# Nanobody substitutions against a Rhodococcus nucleotidyltransferase

The target was a nucleotidyltransferase from Rhodococcus.

Target sequence: MDKSLLRFKSFCEEVLSICDEVGVTPIIYGSLAVRHYTGDESIPVNDLDFLVPDACLGSVLAILNDREIEHSFDSEWRSLILLKGGSKIELDSIELYHPGEHHFDCFDFFGLSLKVIGLTALKAVYDEAAFNDPENPSYKKKCDILRDVPESHLGVVDGPPAAG

Starting nanobody, numbered sequentially along the chain: QVQLAESGGGLVQPGGSLRLSCSASGGDFDIALMGWYRQAPGKQRELVASIFVGGETITNYADSVKGRFTISRDNVEKRVYLEMNNLKPEDTAVYYCNAKIFLGQYWGQGTQVTVSS

Structure prediction before any mutation:
């Protein structure tokens, strides 16, 4: 594990605790999930991106307003952005960003067990992103390197419902 | 892939009304977030209204159209509507239907709305 990511551990624990208060387990996706499946540490991870059911974004926002965590909500993209100590964590609507399949994997993040988007779903996310924005070199790169990752049977175990 | 088609644009007098319609087809996914954007000549495309259905229905409006425009959605027919009332010359633009899914979005071809005396 790239030790530069250790800067997220305490903030990540805090976000997981907040999500637990509203009764949800957030699901990591984005660049950290790409690193998880590819093993490619050259993929930059500038923030942590989580999926949550859209219905809980308002509840999380209410908790943040009661605490000293800097945040903003993008109502256009249904994205809750949290900032602490120069680090960014994003909570995104699962219904917008990952409709459908609710297959998951898990991995260790500095002693935290993170739920992560399934490989098939992650491939679909970046396939669609690269199709919709073919001029974006980051989406194309992630799409290409994920294509070479073989599908795993580890994620065939029944998981929680898609709202997950 | 998702395909969007708009209709209902035209020429109208100030204070008049129009109803825009957008139909969505294709794709293997439920589309939770749809909306309307507009672009006037020489300006950037801007959000007009959006409607999200992922549990409760949530609508958002640009400040310039609140109280005059109403977005609604027929989930069975996969259509989204924009009811535009009390139209003003500044509402003149090409109106685009939009659908957001994954890390991307889809656009219709646009429909012209012209508010002129």
């Amino acid at each position: 594990m790239d030790k530069s990511l250790l800067r997220f551990k305490s903030f990540c624990e805090e976000v997981l605790s907040i999500c637990d208060e509203v009764g949800v387990t957030p699901i990591i996706y984005g660049s950290l999930a790409v690193r998880h499946y590819t093993g490619d540490e050259s993929i930059p991870v500038n923030d942590l991106d989580f999926l949550v059911p859209d219905a809980c974004l308002g509840s999380v926002l209410a908790i943040l307003n009661d605490r000293e965590i800097e945040h903003s909500f993008d109502s256009e993209w249904r994205s809750l952005i949290l900032l602490k100590g120069g680090s960014k964590i994003e909570l995104d609507s699962i219904e917008l960003y990952h409709p459908g399949e609710h297959h998951f994997d898990c991995f260790d993040f500095f002693g935290l067990s993170l739920k992560v988007i399934g490989l098939t779903a992650l491939k679909a996310v970046y396939d669609e992103a690269a199709f919709n924005d073919p001029e974006n070199p980051s989406y194309k790169k992630k799409c290409d390197i994920l294509r070479d990752v073989p599908e795993s049977h580890l994620g065939v175990v029944d998981g929680p419902p898609a709202a997950g | 892939q998702v395909q969007l088609a708009e209709s209902g644009g035209g020429l109208v007098q100030p204070g008049g009304s129009l109803r825009l319609s957008c139909s969505a087809s294709g794709g293997d996914f439920d589309i939770a977030l749809m909306g309307w954007y507009r672009q006037a000549p020489g300006k950037q495309r801007e959000l007009v209204a959006s409607i999200f259905v992922g549990g409760e229905t949530i609508t958002n409006y640009a400040d310039s159209v609140k109280g005059r425009f109403t977005i609604s959605r027929d989930n069975v027919e996969k259509r989204v509507y924009l009811e535009m009332n009390n139209l003003k010359p500044e509402d003149t633009a090409v109106y685009y239907c939009n659908a957001k899914i994954f890390l991307g979005q889809y656009w219709g071809q646009g429909t012209q709305v012209t508010v002129s005396s």

All structures and outcomes were computed, and none was measured in an experiment.

1. The first substitution was Tyr106→Gln in the binder's CDR3, where tyrosine hydrogen-bonded to target Glu128 and lay against Asn132. The modelled interaction was essentially unchanged, so the starting design remained the baseline. Glutamine hydrogen-bonded to target Asn132 instead, suggesting that one polar contact could stand in for the other.

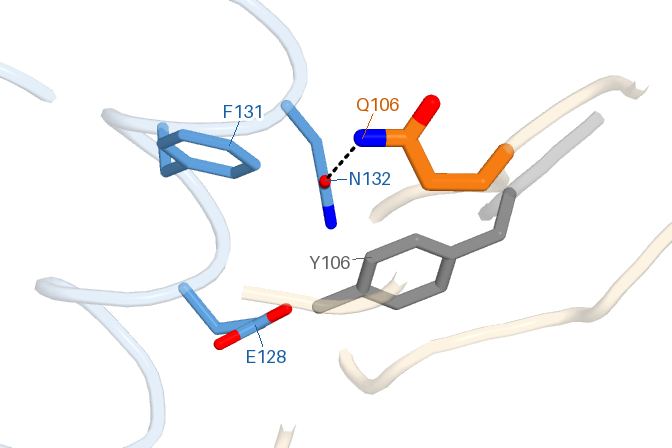
Tyr106→Gln near target Glu128, Phe131 and Asn132, with the old side chain gray, the new one orange and target residues blue. These views use one predicted model apiece and draw its polar contacts as dashes; some don't hold up in repeat predictions, and the text doesn't count them.

2. Lys100→Asp reversed the charge of a CDR3 residue that formed a salt bridge with target Glu76 and rested on Trp77. The modelled interaction became far weaker. No reliable pose emerged, but an acid beside Glu76 would be expected to repel it.

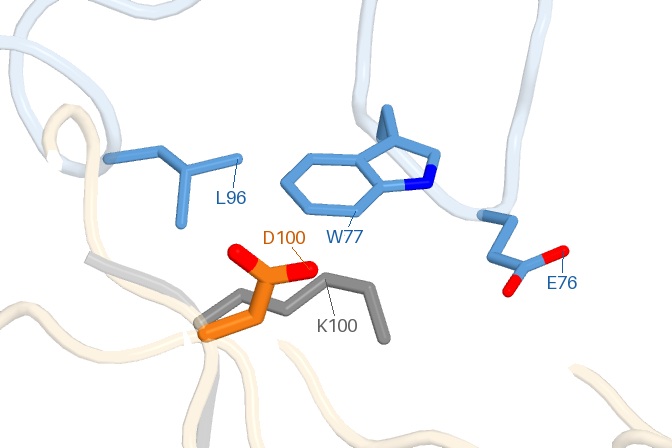
Lys100→Asp overlaid on the baseline pose, near target Glu76 and Trp77.

3. Lys100→Trp put a large aromatic ring in place of the same lysine beside target Glu76 and Trp77. Predicted binding weakened sharply, and the binder could not be placed with confidence. Added ring surface apparently could not replace a flexible, positively charged chain.

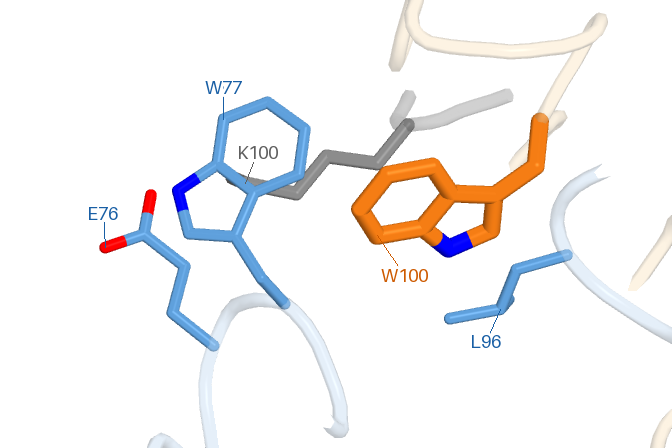
Lys100→Trp near target Glu76, Trp77 and Leu96.

4. This round combined Phe52→Gln and Ile58→Glu in CDR2 with Leu103→Gly in CDR3. Phe52 had lain against target Asp54 and Arg78, which Ile58 only grazed, while Leu103 nestled among target Tyr97, Val125, Tyr126, Ala129 and Tyr139. The result was a weaker modelled interaction. Glu58 formed a salt bridge with target Arg78 but sat near the like charge of Asp54. Gly103 made a backbone hydrogen bond to target Leu96 but lost the leucine's hydrophobic packing, a plausible cost that was not tested alone.

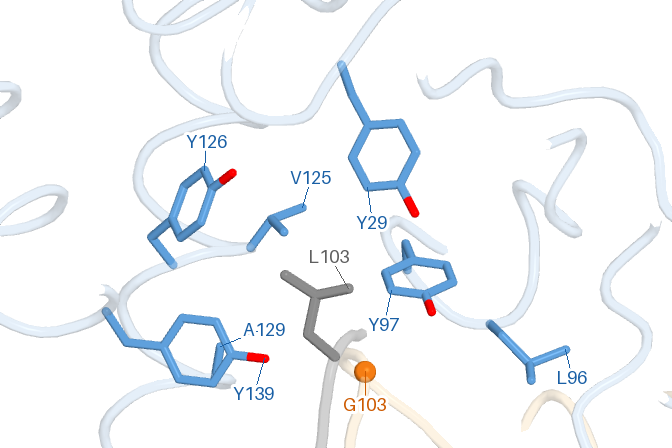
Leu103→Gly near target Tyr97, Val125, Tyr126, Ala129 and Tyr139.

5. Lys100→Leu exchanged the binder's partner for target Glu76 and Trp77 for an uncharged aliphatic residue. The modelled interaction was much weaker, with no dependable pose. Together with the tryptophan result, this suggested that hydrophobicity alone was insufficient here.

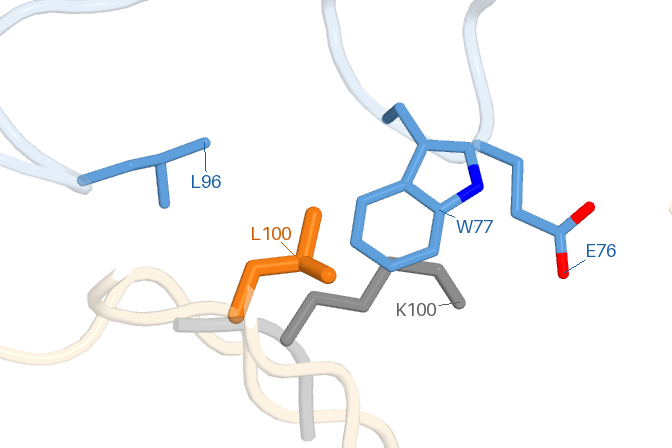
Lys100→Leu near target Glu76, Trp77 and Leu96.

6. Phe29→Arg in CDR1, Gly54→Asp in CDR2 and Ile101→Ser in CDR3 came together. Phe29 and Ile101 had rested on target Pro99, and Gly54 had brushed target Glu95. The modelled interaction grew far stronger, and this design became the baseline. In a shifted pose, Arg29 formed a salt bridge with target Glu128 and lay against Phe131, while binder Ala32 and Phe52 reached target Leu96. Ser101 made only glancing contacts, and binder Asp54 had no stable partner. The charge pair and the repositioning may both have helped, but no substitution could be credited individually.

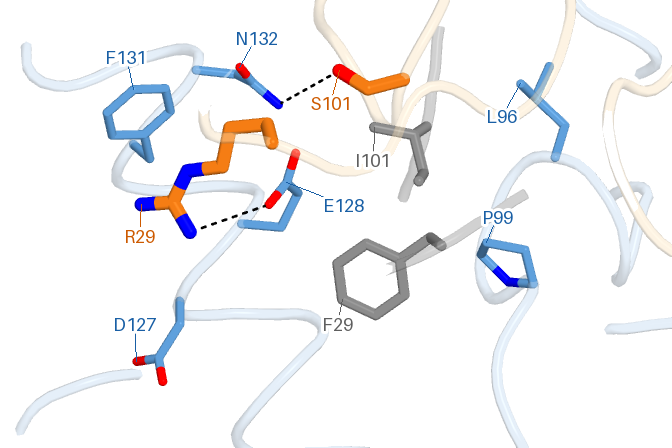
Ile101→Ser and Phe29→Arg near target Pro99, Glu128 and Phe131.

7. Arg29→Glu reversed the charge facing target Glu128 and Phe131. Predicted binding fell steeply. There was no trustworthy pose to inspect, though turning a salt bridge into repulsion between acids was a likely cause.

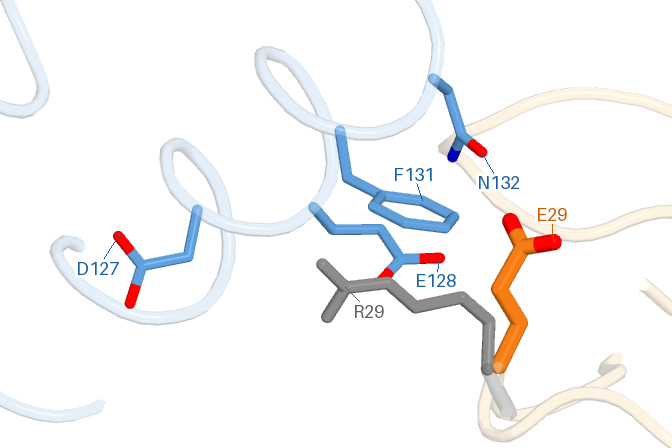
Arg29→Glu overlaid on the baseline pose, near target Asp127, Glu128 and Phe131.

8. Lys100→Asp was tried on the new baseline, where lysine touched target Trp77 but no longer formed the Glu76 salt bridge. A far weaker modelled interaction followed, without a reliable pose. The lysine's value therefore seemed to go beyond that bridge, perhaps because a long cationic chain suits a tryptophan ring.

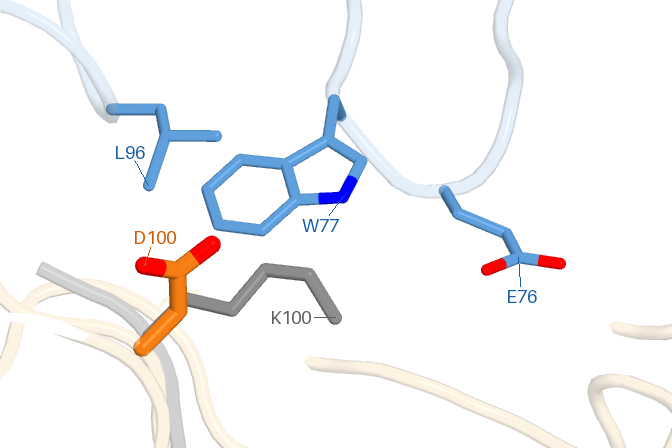
Lys100→Asp overlaid on the baseline pose, near target Glu76, Trp77 and Leu96.

9. Arg29→Ser, Ala32→Ser and Phe102→Leu changed CDR1 and CDR3. Arg29 had engaged target Glu128 and Phe131, Ala32 had touched target Leu96, and Phe102 had covered target Tyr97, Val125, Glu128 and Ala129. The modelled interaction weakened greatly. The binder's placement was too uncertain for contacts to show which substitution was responsible.

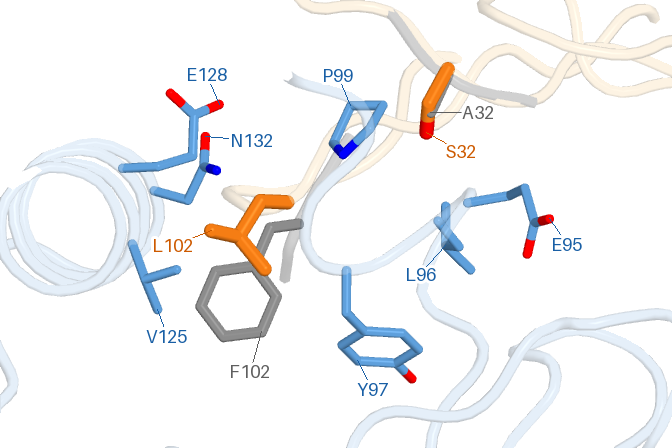
Phe102→Leu and Ala32→Ser overlaid on the baseline pose, near target Leu96, Tyr97 and Val125.

10. Phe102→Leu was made alone, removing the ring that lay on target Tyr97, Val125, Glu128 and Ala129. This strengthened the modelled interaction and was carried forward. Leucine kept the contacts with Tyr97 and Val125, and its smaller, branched shape may have fitted that hydrophobic patch better. The loss in round 9 thus probably involved one or both serines.

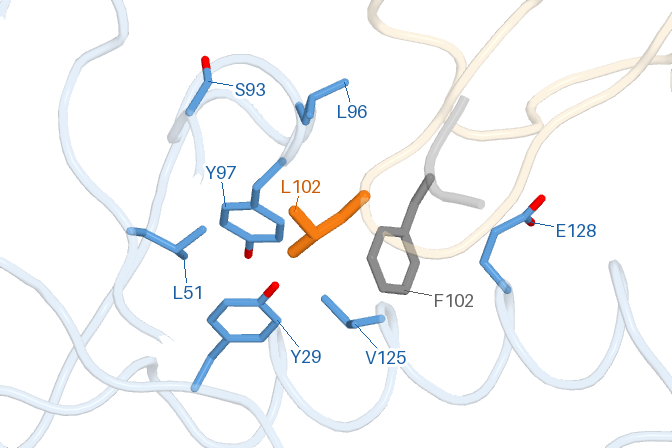
Phe102→Leu near target Tyr29, Leu51, Tyr97 and Val125.

11. Arg29→Tyr, Ile58→Ser and Lys100→Val altered all three CDRs. Arg29 had contacted target Glu128 and Phe131, Ile58 target Asp54 and Glu95, and Lys100 target Trp77. Predicted binding was far weaker, and no pose was convincing. Losing the lysine may have been enough, given its single substitutions, although the other changes could have contributed.

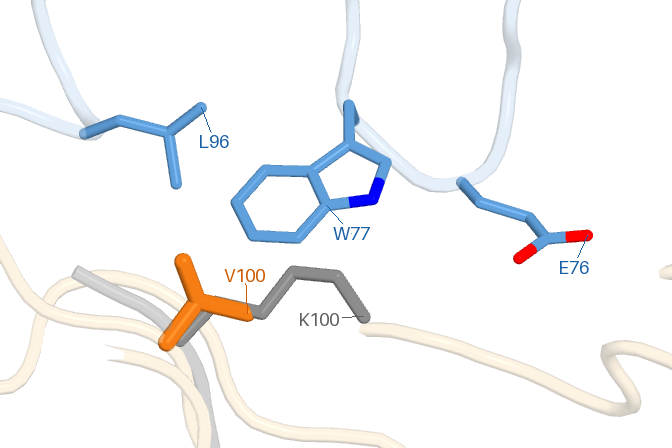
Lys100→Val overlaid on the baseline pose, near target Glu76 and Trp77.

12. Arg29→Ser, Asp30→Leu and Ala32→Gly in CDR1 accompanied Gly104→Ala in CDR3. Arg29 had paired with target Glu128, Asp30 and Ala32 had touched target Pro99 and Leu96 respectively, and Gly104 had skimmed target Trp77 and Asn132. The modelled interaction got stronger, and all four entered the baseline. Ser29 and Gly32 made little contact, but Leu30 settled on target Ala124 and Glu128, and Ala104 on target Glu128 and Asn132. Binder Lys78 also gained a hydrogen bond to target His98. New packing along the target helix may have outweighed the lost salt bridge, though the individual effects were not separated.

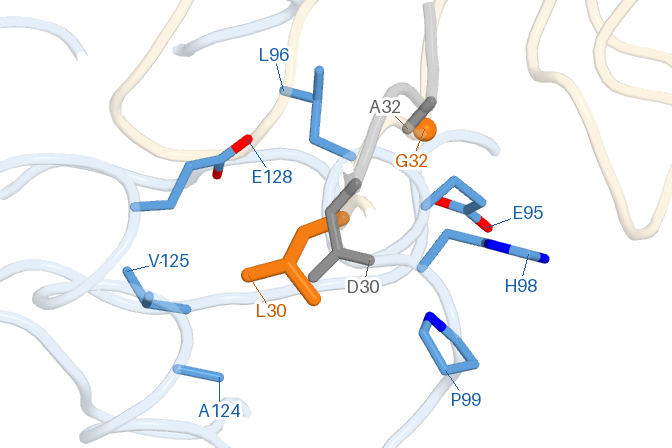
Asp30→Leu and Ala32→Gly near target Leu96, Pro99, Ala124 and Glu128.

13. Leu102→Arg introduced a charge where leucine by then sat among target Tyr29, Leu51, Leu96, Tyr97 and Val125. It left the modelled interaction far weaker. Arginine formed a salt bridge with target Glu128 but no longer touched Tyr29 or Leu51, and binder Leu30 lost its packing on the helix. The charge pair apparently could not repay the loss of hydrophobic fit.

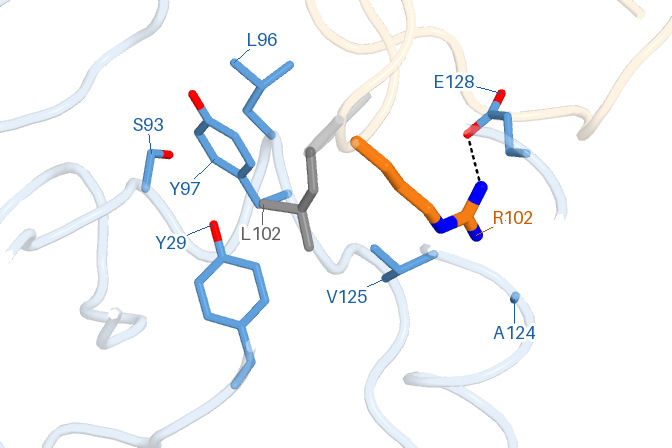
Leu102→Arg near target Tyr29, Leu96, Tyr97, Val125 and Glu128.

14. Gly32→Lys, Phe52→Ser, Leu102→Phe and Ala104→Ile were combined. Gly32 had grazed target Glu95, Leu96 and His98, and Phe52 had spanned target Asp54, Arg78, Ser93, Glu95 and Leu96. Leu102 had occupied the hydrophobic patch, with Ala104 on target Glu128 and Asn132. Much weaker predicted binding resulted. Lys32 reached target Leu96 and Ile104 met target Ala129 and Asn132, but Ser52 had no lasting contact and Phe102 missed target Tyr29 and Leu51. Lost packing at binder positions 52 and 102 was a plausible but unisolated cause.

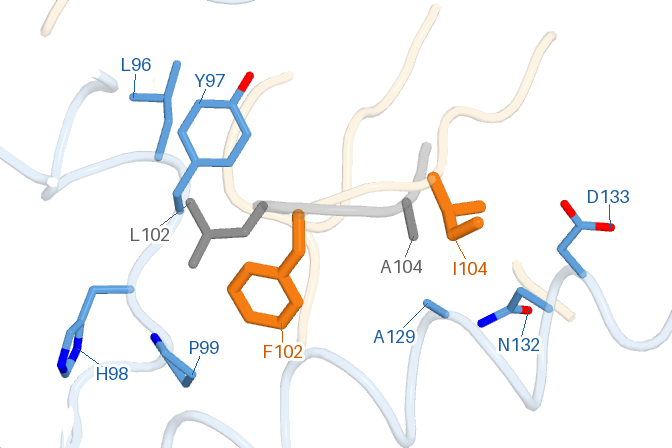
Leu102→Phe and Ala104→Ile near target Tyr97, Pro99, Ala129 and Asn132.

15. Leu33→Lys, Ile58→Asn, Lys100→Thr and Ser101→Ile were made together. The first three had touched target Leu96, Asp54 and Trp77 respectively, and Ser101 had hydrogen-bonded to target Glu128. The modelled interaction weakened severely, leaving no reliable pose. This matched the other replacements of Lys100, although lost hydrophobic contacts or the missing serine hydroxyl could also have mattered.

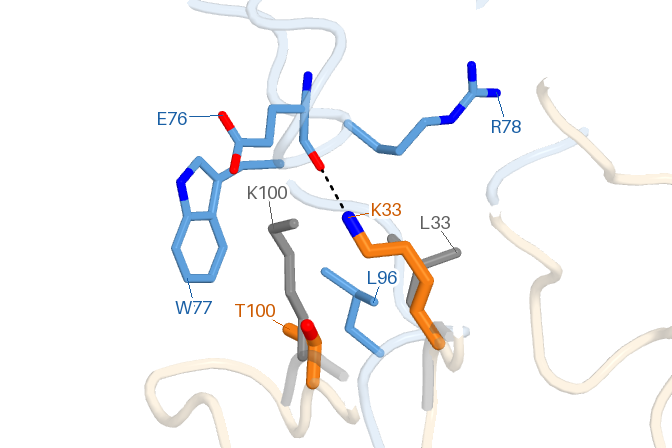
Leu33→Lys and Lys100→Thr near target Glu76, Trp77 and Leu96.

The best design came from round 12, with a confidently predicted interface and a far stronger modelled interaction than the start. It carried Phe29→Ser, Asp30→Leu, Ala32→Gly, Gly54→Asp, Ile101→Ser, Phe102→Leu and Gly104→Ala.

Final sequence: QVQLAESGGGLVQPGGSLRLSCSASGGDSLIGLMGWYRQAPGKQRELVASIFVDGETITNYADSVKGRFTISRDNVEKRVYLEMNNLKPEDTAVYYCNAKSLLAQYWGQGTQVTVSS

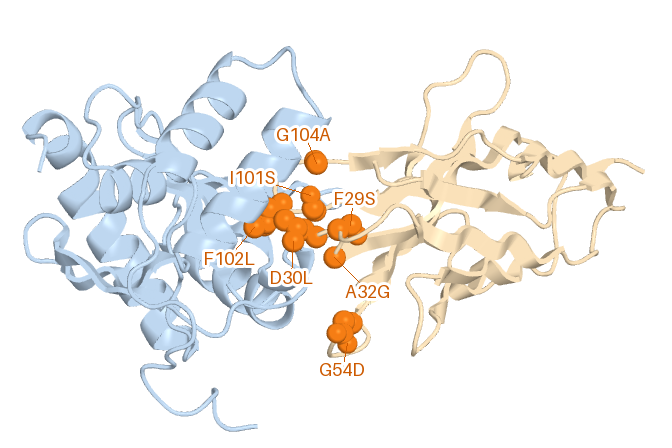
The final complex, with the target pale blue, the binder pale orange and side chains that differ from the start as orange spheres.

The predictions favored an interface centered on CDR3: lysine at 100 against target Trp77, leucine at 102 in the patch around target Leu96, Tyr97 and Val125, and, less directly tested, leucine at 103 against target Tyr126, Ala129 and Tyr139. Combined substitutions also supported an aromatic ring at binder position 52, small residues at 32 and 101, and nonpolar Leu30 and Ala104 along the helix bearing target Glu128. The clearest things to avoid were acidic or hydrophobic replacements for Lys100, arginine at 102, and an acid at 29 when it faced Glu128. A new salt bridge did not rescue predicted binding when the hydrophobic packing of Leu102 or Leu103 was given up.